Nanobody substitutions at a helix and strand surface of a DUF2188 protein

This site asks a binder to cover nonpolar side chains while accommodating the charged groups beside them, which are costly to take out of water without a partner. The target is a DUF2188 domain-containing protein from Cupriavidus. A helix presents leucine, valine and alanine among glutamates and an arginine, and neighbouring strands add histidines, more aliphatic side chains and another arginine. The binder is a nanobody (VHH) of 121 residues.

Target sequence: MTAPNIHVVLTAHNGWAVEVEGTDGATSHYPSLLEAVAAGEQKARLDGVELFIHGEDGAVRRHHDFRAKD

Starting design: QVQLVESGGGMVQPGGSLRLSCAASGFTFSRYMMSWVRRAPGKGPEWVSYIDSLGGLTDYADSVKGRFTISRDNAKNTLYLQMNSLKPEDTALYYCARVISANGKLAFDIWGQGTQVTVSS

Predicted complex (target, then binder):
């Protein structure tokens, strides 16, 4: 079993959230997409998982794969 | 031995163009968000642009939007800044920086030595 993937999503409060896949409680909120993506990339990199970045419509718009190591 | 080395600076007339490069070594470049930061004479550092780890998300300071373009080539471990329509106000030492998230804010943990851009007639 691998660690859960990470998602960046728009929130109801005009901000962005970093969410851990498969859990309700591991969210962090950011005022901008850039700050959320930086935090999400950092967590996905540390965990060795995938990051999914969603648009305002909820669809995945970008995907960063941090699973591979050199 | 983490290292960022900037190049491509020089003197140029107003309205001219320059392309800066930043060579990264000692870390997995393709895993990190990167930034260009500049320091004008007598001023503190000013954020210029950000790019995410794969190049899909970019952002720019208002003062450079429409004139500067950040890009990266992860196969070559290189970050770029294309600077067009240069103004005297763009005169600064330009640094390449590795971005981290600290307390929910963008911060820089690795810097290069900088490359000088001078825009003067």
């Amino acid at each position: 079993m691998t660690a859960p993937n990470i998602h960046v999503v728009l929130t109801a409060h005009n901000g962005w959230a970093v969410e851990v896949e498969g859990t309700d409680g591991a969210t962090s909120h950011y005022p901008s997409l850039l700050e959320a993506v930086a935090a999400g990339e950092q967590k996905a990199r540390l965990d060795g998982v995938e990051l999914f970045i969603h648009g305002e419509d909820g669809a995945v718009r970008r995907h960063h794969d941090f699973r591979a190591k050199d | 031995q983490v290292q960022l080395v900037e190049s491509g600076g020089g003197m140029v007339q107003p309205g001219g163009s320059l392309r800066l490069s930043c060579a990264a070594s000692g870390f997995t470049f393709s895993r990190y968000m990167m930034s260009w930061v500049r320091r004008a004479p007598g001023k503190g550092p000013e954020w210029v642009s950000y790019i995410d780890s794969l190049g899909g998300l970019t952002d720019y300071a208002d003062s450079v939007k429409g004139r500067f373009t950040i890009s990266r080539d992860n196969a070559k471990n290189t970050l770029y800044l294309q600077m067009n329509s240069l103004k005297p106000e763009d005169t600064a030492l330009y640094y390449c920086a590795r971005v981290i998230s600290a307390n929910g804010k963008l911060a820089f943990d690795i810097w290069g030595q900088g490359t000088q851009v001078t825009v003067s007639s």

Residues are numbered sequentially along each chain, not by an antibody scheme. All structures and changes in binding described here are computed, and none has been checked by experiment. Each variant is built on and compared with the working design, meaning the best design up to that point.

1. M33L+G104Y alters CDR1 and CDR3. Binder M33 rests on L34, V37 and A38 of the target helix, while binder G104 only grazes target Y30 and E35. With this pair, the binder likely ranks below the starting design, which is retained. The leucine keeps target L34 and A38 but misses V37, and the tyrosine lies against target S28 and Y30. Reduced coverage of the helix may be the cost, although either substitution could be responsible.

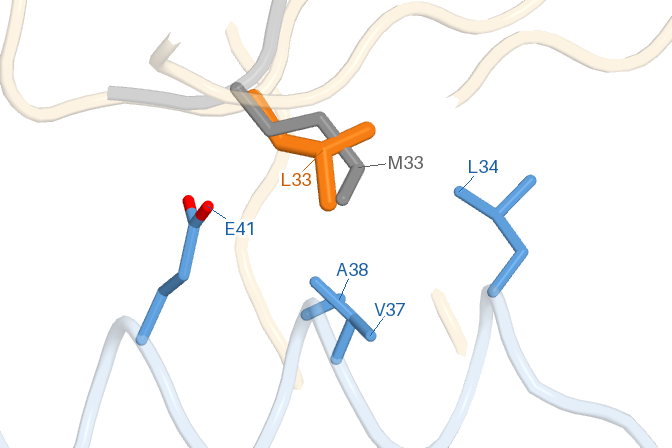
M33L is shown with target L34, V37, A38 and E41, with the old side chain in gray, the new one in orange and target residues in blue. In every panel, a dashed line is a polar contact in that particular model; some don't hold up in repeat predictions, and the text doesn't count them.

2. S53T+L57W changes two CDR2 residues. Binder S53 hydrogen bonds to target E41 and H64, and binder L57 sits against target L33, L34 and V37. In the prediction, the pair appears to compromise binding severely, and it is dropped. The variant has no reliable modelled placement, so its contacts are unknown. An extra methyl group could crowd the serine's polar site, or the indole could be too large for the leucine's place.

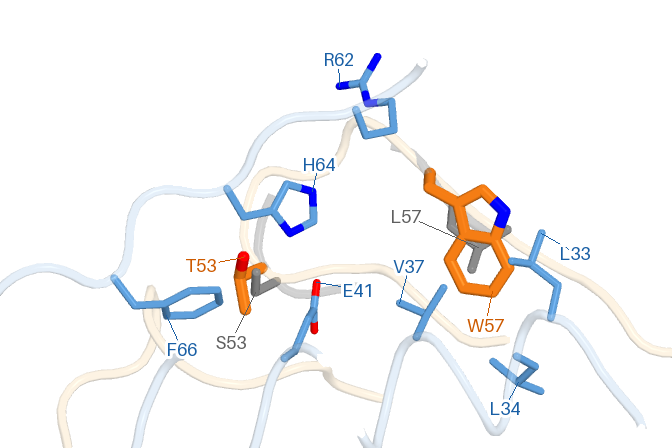
S53T+L57W is shown with target L33, L34, V37, E41, R62 and H64.

3. S53K replaces the same serine alone, removing the hydroxyl that sits between target E41 and H64. With this substitution, predicted affinity falls sharply, and the serine stays. No dependable complex emerges. Lysine could in principle pair with the glutamate, but it is probably too long for a position where a short side chain already reaches its partners.

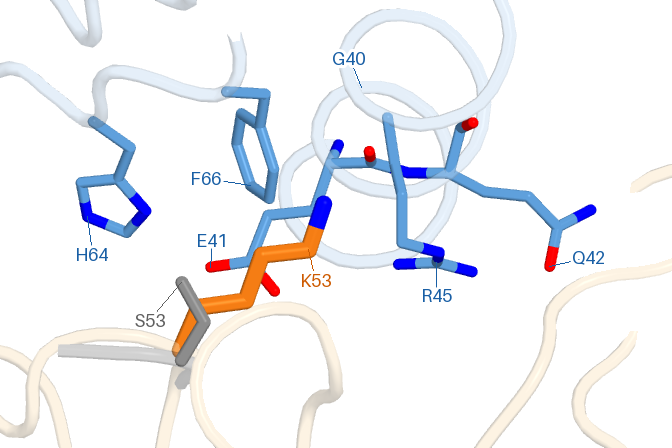
S53K is overlaid on the earlier design's pose, near target E41, Q42, R45, H64 and F66.

4. L54F puts an aromatic ring in place of a CDR2 leucine that leans on target H64. In this variant, the modelled association is weaker than in the working design, so the leucine is kept. Phenylalanine meets the same histidine and finds no additional partner. The contacts do not explain the loss.

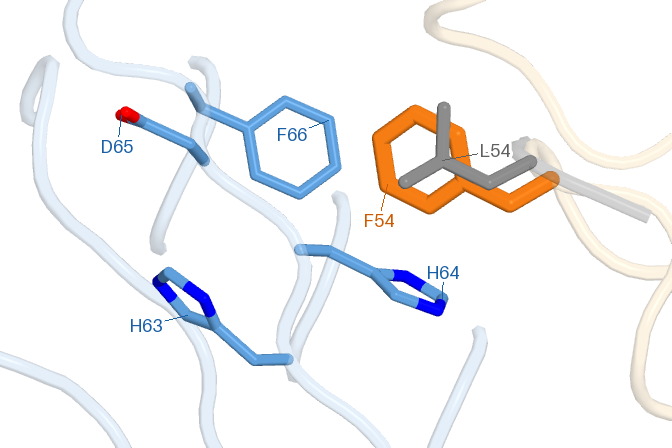
L54F is shown beside target H63, H64, D65 and F66.

5. D52K reverses a charge in CDR2. Binder D52 touches target H64 and lies close to target E41, which is also negative. The model indicates greatly impaired binding, and the variant is set aside. It cannot be placed on the target with confidence. Although charge reversal looks attractive next to a glutamate, a long, strongly hydrated lysine may be unable to form a salt bridge in the space available.

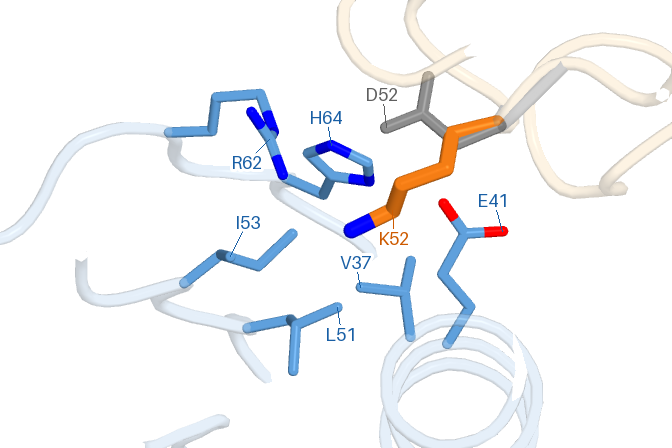
D52K is overlaid on the earlier design's pose, among target V37, E41, L51, I53, R62 and H64.

6. D52V exchanges that aspartate, next to target E41 and H64, for a small nonpolar residue. With D52V, the binder likely ranks below the working design, which stays as it is. Valine touches target V37 instead of H64, and binder L57 loses V37. Elsewhere, binder G56 gains a backbone hydrogen bond to target R62 and binder D59 meets target L34. Removing the like charge is apparently insufficient, perhaps because valine neither reaches the strands nor offers the glutamate a partner.

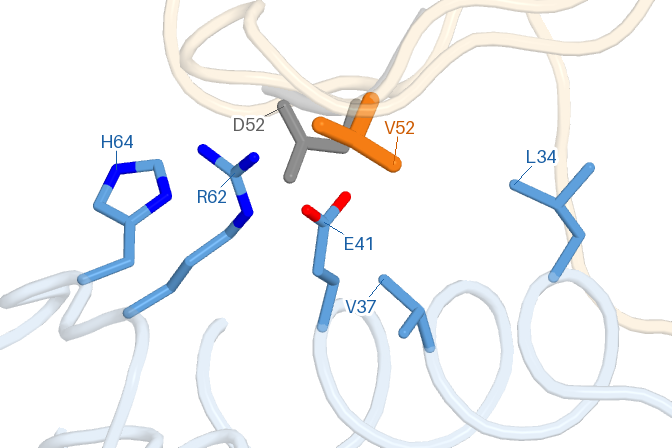
D52V is shown with target L34, V37, E41, R62 and H64.

7. D52W places a large aromatic side chain where the aspartate touches target H64 and faces E41. According to the calculation, it appears to boost binding, and this variant becomes the working design. The tryptophan spans target V37 on the helix and I53, R62, H63 and H64 on the strands, and it hydrogen bonds to E41. Around it, binder G56 gains a backbone hydrogen bond to target R62, binder L57 shifts from target L33 to R62, and binder D59 reaches target L34. Binder M33 loses target L34, and binder S53 loses its backbone hydrogen bond to E41. The G56 and D59 contacts also arise with valine, so the likelier source of the gain is the indole itself. It provides a broad packing surface together with an NH donor for the glutamate, a combination that lysine and valine lack.

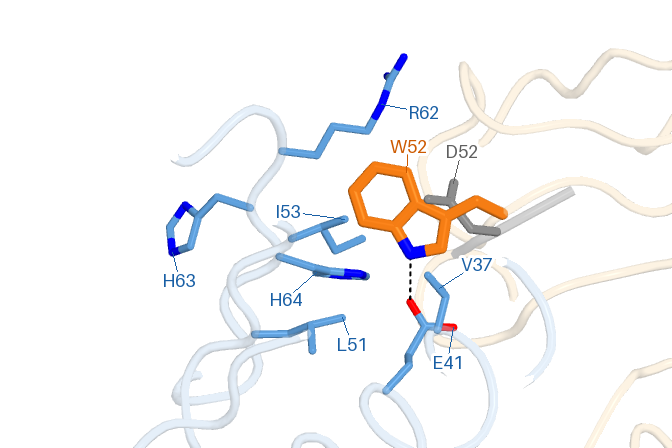
D52W is shown among target V37, E41, L51, I53, R62, H63 and H64.

8. S30T adds a methyl group to a CDR1 serine that only brushes target H64. Predicted affinity holds about steady, and the substitution is not carried forward. Threonine makes the same marginal contact, suggesting that this position is too peripheral for so small a change to matter.

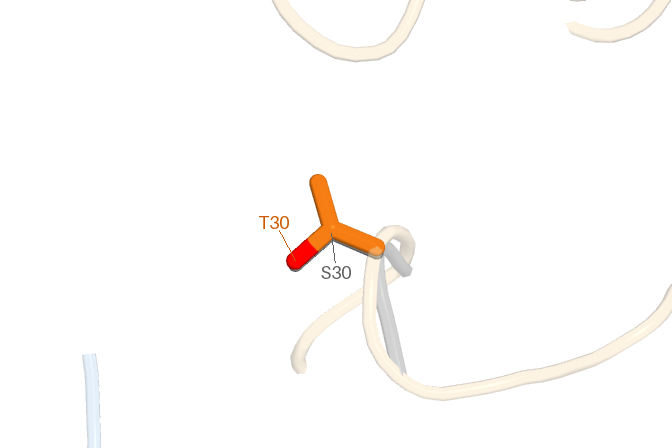
S30T is shown with no target residue near enough to be drawn.

9. L57D introduces a carboxylate in CDR2, where the leucine now lies against target R62. In the L57D variant, binding is expected to be far weaker than in the working design, and the leucine remains. The aspartate does form a salt bridge with R62, but binder G56 loses its backbone hydrogen bond to that arginine and binder D59 leaves target L34. Binder M33 and L106 pick up target L34, and M33 gains a backbone hydrogen bond to target E41. The salt bridge plausibly fails to repay the cost of dehydrating the aspartate and giving up the leucine's packing and the neighbouring hydrogen bond.

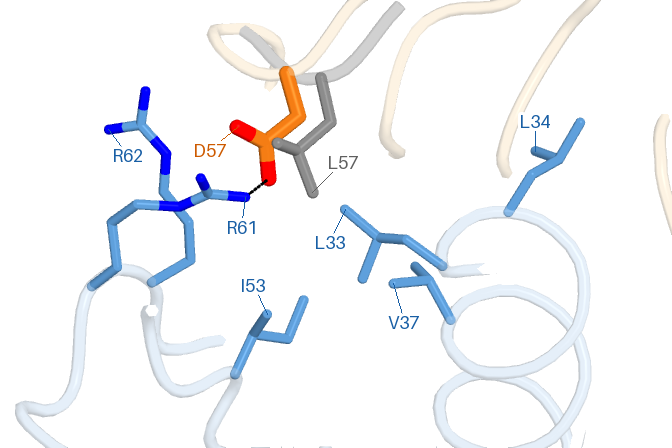
L57D is shown with target L33, L34, V37, I53, R61 and R62.

10. G104D adds an acidic side chain at the CDR3 glycine that skims target Y30 and E35. The computed result is severely impaired binding, so the glycine is kept. There is no trustworthy pose to inspect. Repulsion from target E35 is one possible cause, and another is that the loop needs glycine's small size or backbone freedom. The latter would also fit M33L+G104Y.

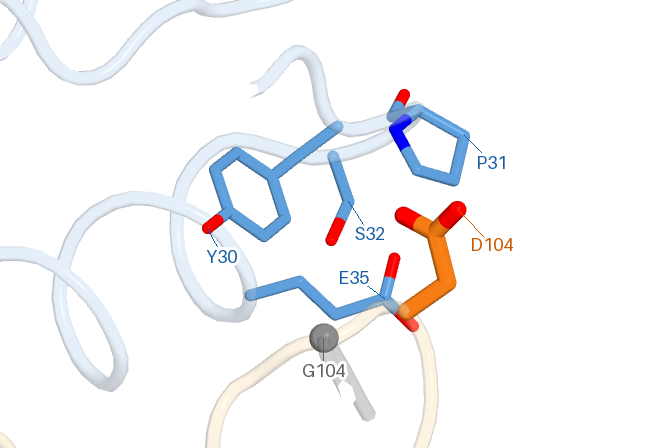
G104D is overlaid on the earlier design's pose, beside target Y30, P31, S32 and E35.

11. Y32W+D59Y changes a CDR1 tyrosine that rests on target R45 and a CDR2 aspartate that touches target L34. With both substitutions, the binder likely ranks above the working design, and the pair is carried forward alongside D52W. Each new ring keeps its predecessor's partner. Binder M33 and L106 also gain contact with target L34, and M33 adds a backbone hydrogen bond to target E41. Tryptophan offers arginine a wider aromatic face, and tyrosine is a more natural neighbour for leucine than a carboxylate is. Either could account for the improvement, and this variant does not separate them.

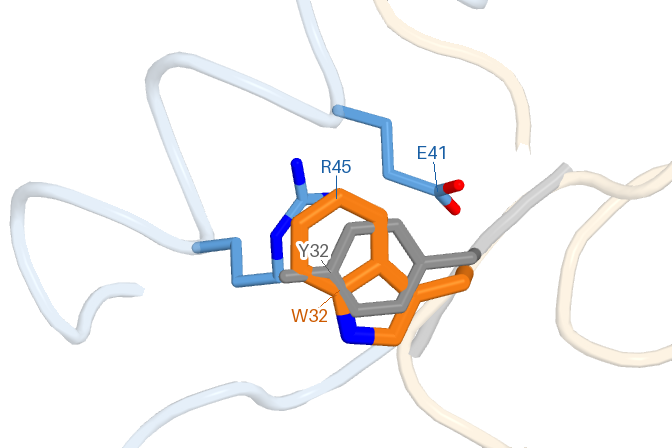
Y32W is shown with target E41 and R45.

12. Y50W+G56S modifies CDR2, where binder Y50 contacts target L34 and binder G56 makes a backbone hydrogen bond to target R62. In the model, the pair appears to compromise binding, and neither substitution is kept. The new tryptophan touches target V37 as well as L34, and the serine hydrogen bonds to R62. However, binder W52 loses target H64 and binder L106 loses target E35. Added bulk at either position may nudge these neighbours out of place.

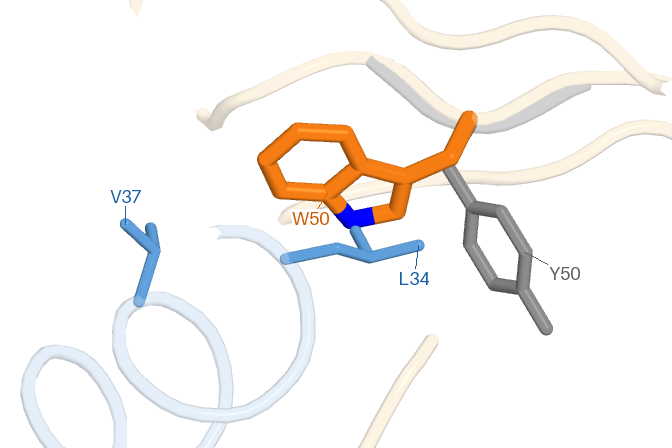
Y50W is shown against target L34 and V37.

13. S101M lengthens a CDR3 residue that sits over target A38 and A39 and makes a backbone hydrogen bond to target Q42. After this change, computed affinity is essentially level, and the working design keeps its serine. Methionine preserves those contacts and extends to target Y30. The serine hydroxyl therefore seems dispensable, while the added contact may only offset the cost of ordering a flexible side chain.

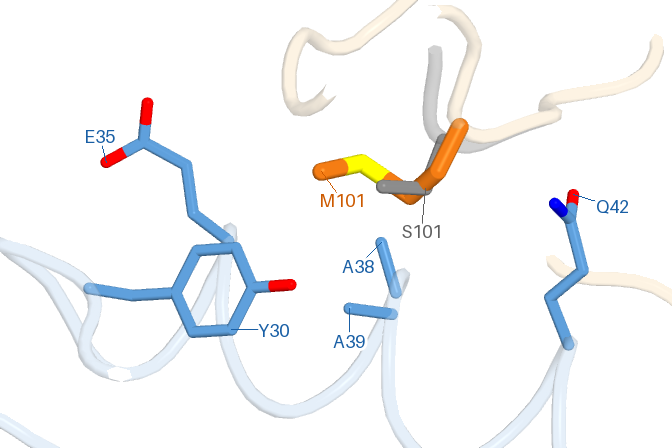
S101M is shown with target Y30, E35, A38, A39 and Q42.

14. W32Y+S101G restores tyrosine at the binder position facing target R45 and removes the side chain lying over target A38 and A39. In this variant, predicted binding is much weaker than in the working design, which is retained. Neither new residue keeps a consistent contact with the target. Earlier designs reach R45 with tyrosine, so suspicion falls on the glycine, which could loosen CDR3 and leave the alanines uncovered. That remains an inference, since the two substitutions come together.

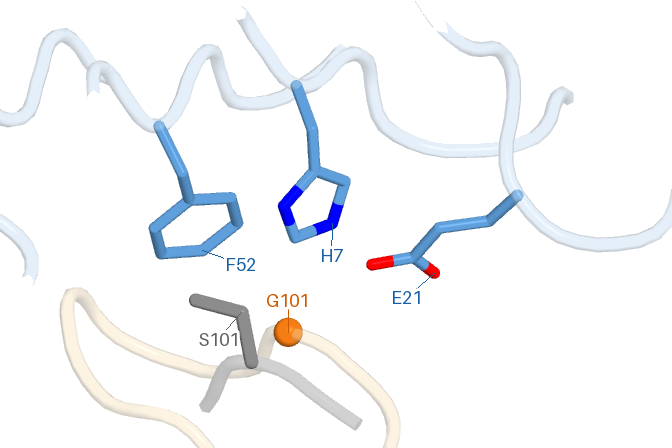
S101G is shown with the old binder overlaid on the new pose, near target H7, E21 and F52.

15. M33A shortens the CDR1 methionine that covers target L34, V37 and A38 and makes a backbone hydrogen bond to target E41. The model reports roughly unaltered binding, and the methionine stays. Alanine keeps the hydrogen bond but gives up the packing. Binder W47 now meets target L34 and binder L57 meets target V37, while binder L106 loses target E35. Neighbours seem able to cover for the missing side chain, which cautions against blaming the result of M33L+G104Y on the lost V37 contact alone.

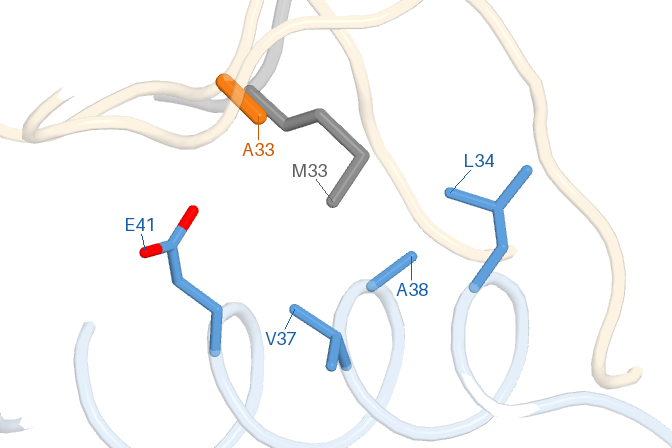
M33A is shown with target L34, V37, A38 and E41.

16. L106N puts a polar amide in place of the CDR3 leucine lying against target L34 and E35. With L106N, the binder likely ranks far below the working design, and the leucine is kept. The modelling settles on no convincing complex. Asparagine is not much smaller than leucine, so the probable cause is the loss of a nonpolar surface against the helix.

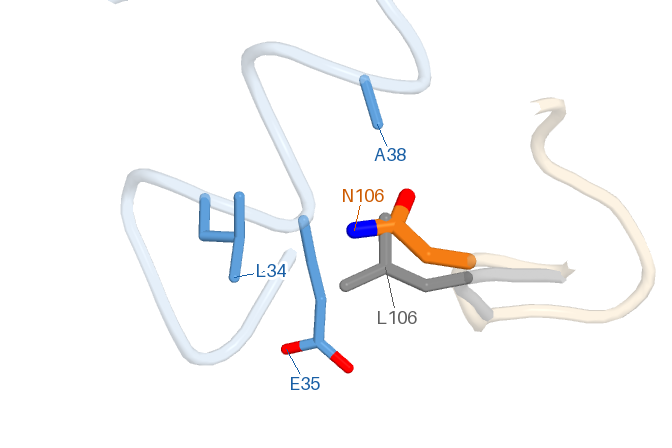
L106N is overlaid on the earlier design's pose, beside target L34, E35 and A38.

The best design overall is variant 11, which carries Y32W+D52W+D59Y relative to the start. It is predicted to bind far better than the starting design, and its interface is modelled with confidence.

Final design: QVQLVESGGGMVQPGGSLRLSCAASGFTFSRWMMSWVRRAPGKGPEWVSYIWSLGGLTYYADSVKGRFTISRDNAKNTLYLQMNSLKPEDTALYYCARVISANGKLAFDIWGQGTQVTVSS

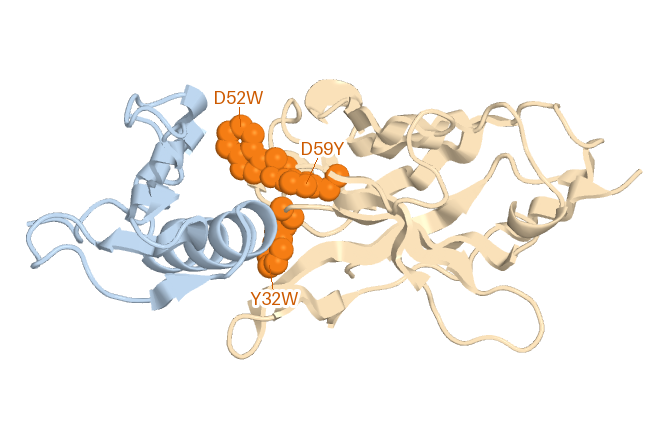
The whole final complex is shown with the target in pale blue, the binder in pale orange and the side chains of Y32W+D52W+D59Y as orange spheres.

For this target, the predictions favor tryptophan at binder position 52, where it bridges helix and strands and hydrogen bonds to target E41. They also favor binder W32 against target R45 and binder Y59 against target L34, supported only as a pair. Binder Y50 and L106 complete the cover around target L34. In CDR2, the preferred arrangement keeps a small hydroxyl at position 53 for target E41 and H64, leucine at 54 against H64, and glycine at 56 with leucine at 57 against target R62. Binder R31, never varied, contacts target R45 and F66.

There is latitude at binder positions 30, 33 and 101, which accept threonine, alanine and methionine respectively, the last two with their backbone hydrogen bonds intact. The predictions argue against lysine at binder 52 or 53 and aspartate at 57, even though an opposite charge lies nearby on the target. They also disfavor phenylalanine at 54, aspartate in place of G104 and a polar amide at 106. On the weaker evidence of paired substitutions, they favor keeping a side chain at 101 and avoiding extra bulk at 50, 53, 56, 57 and 104.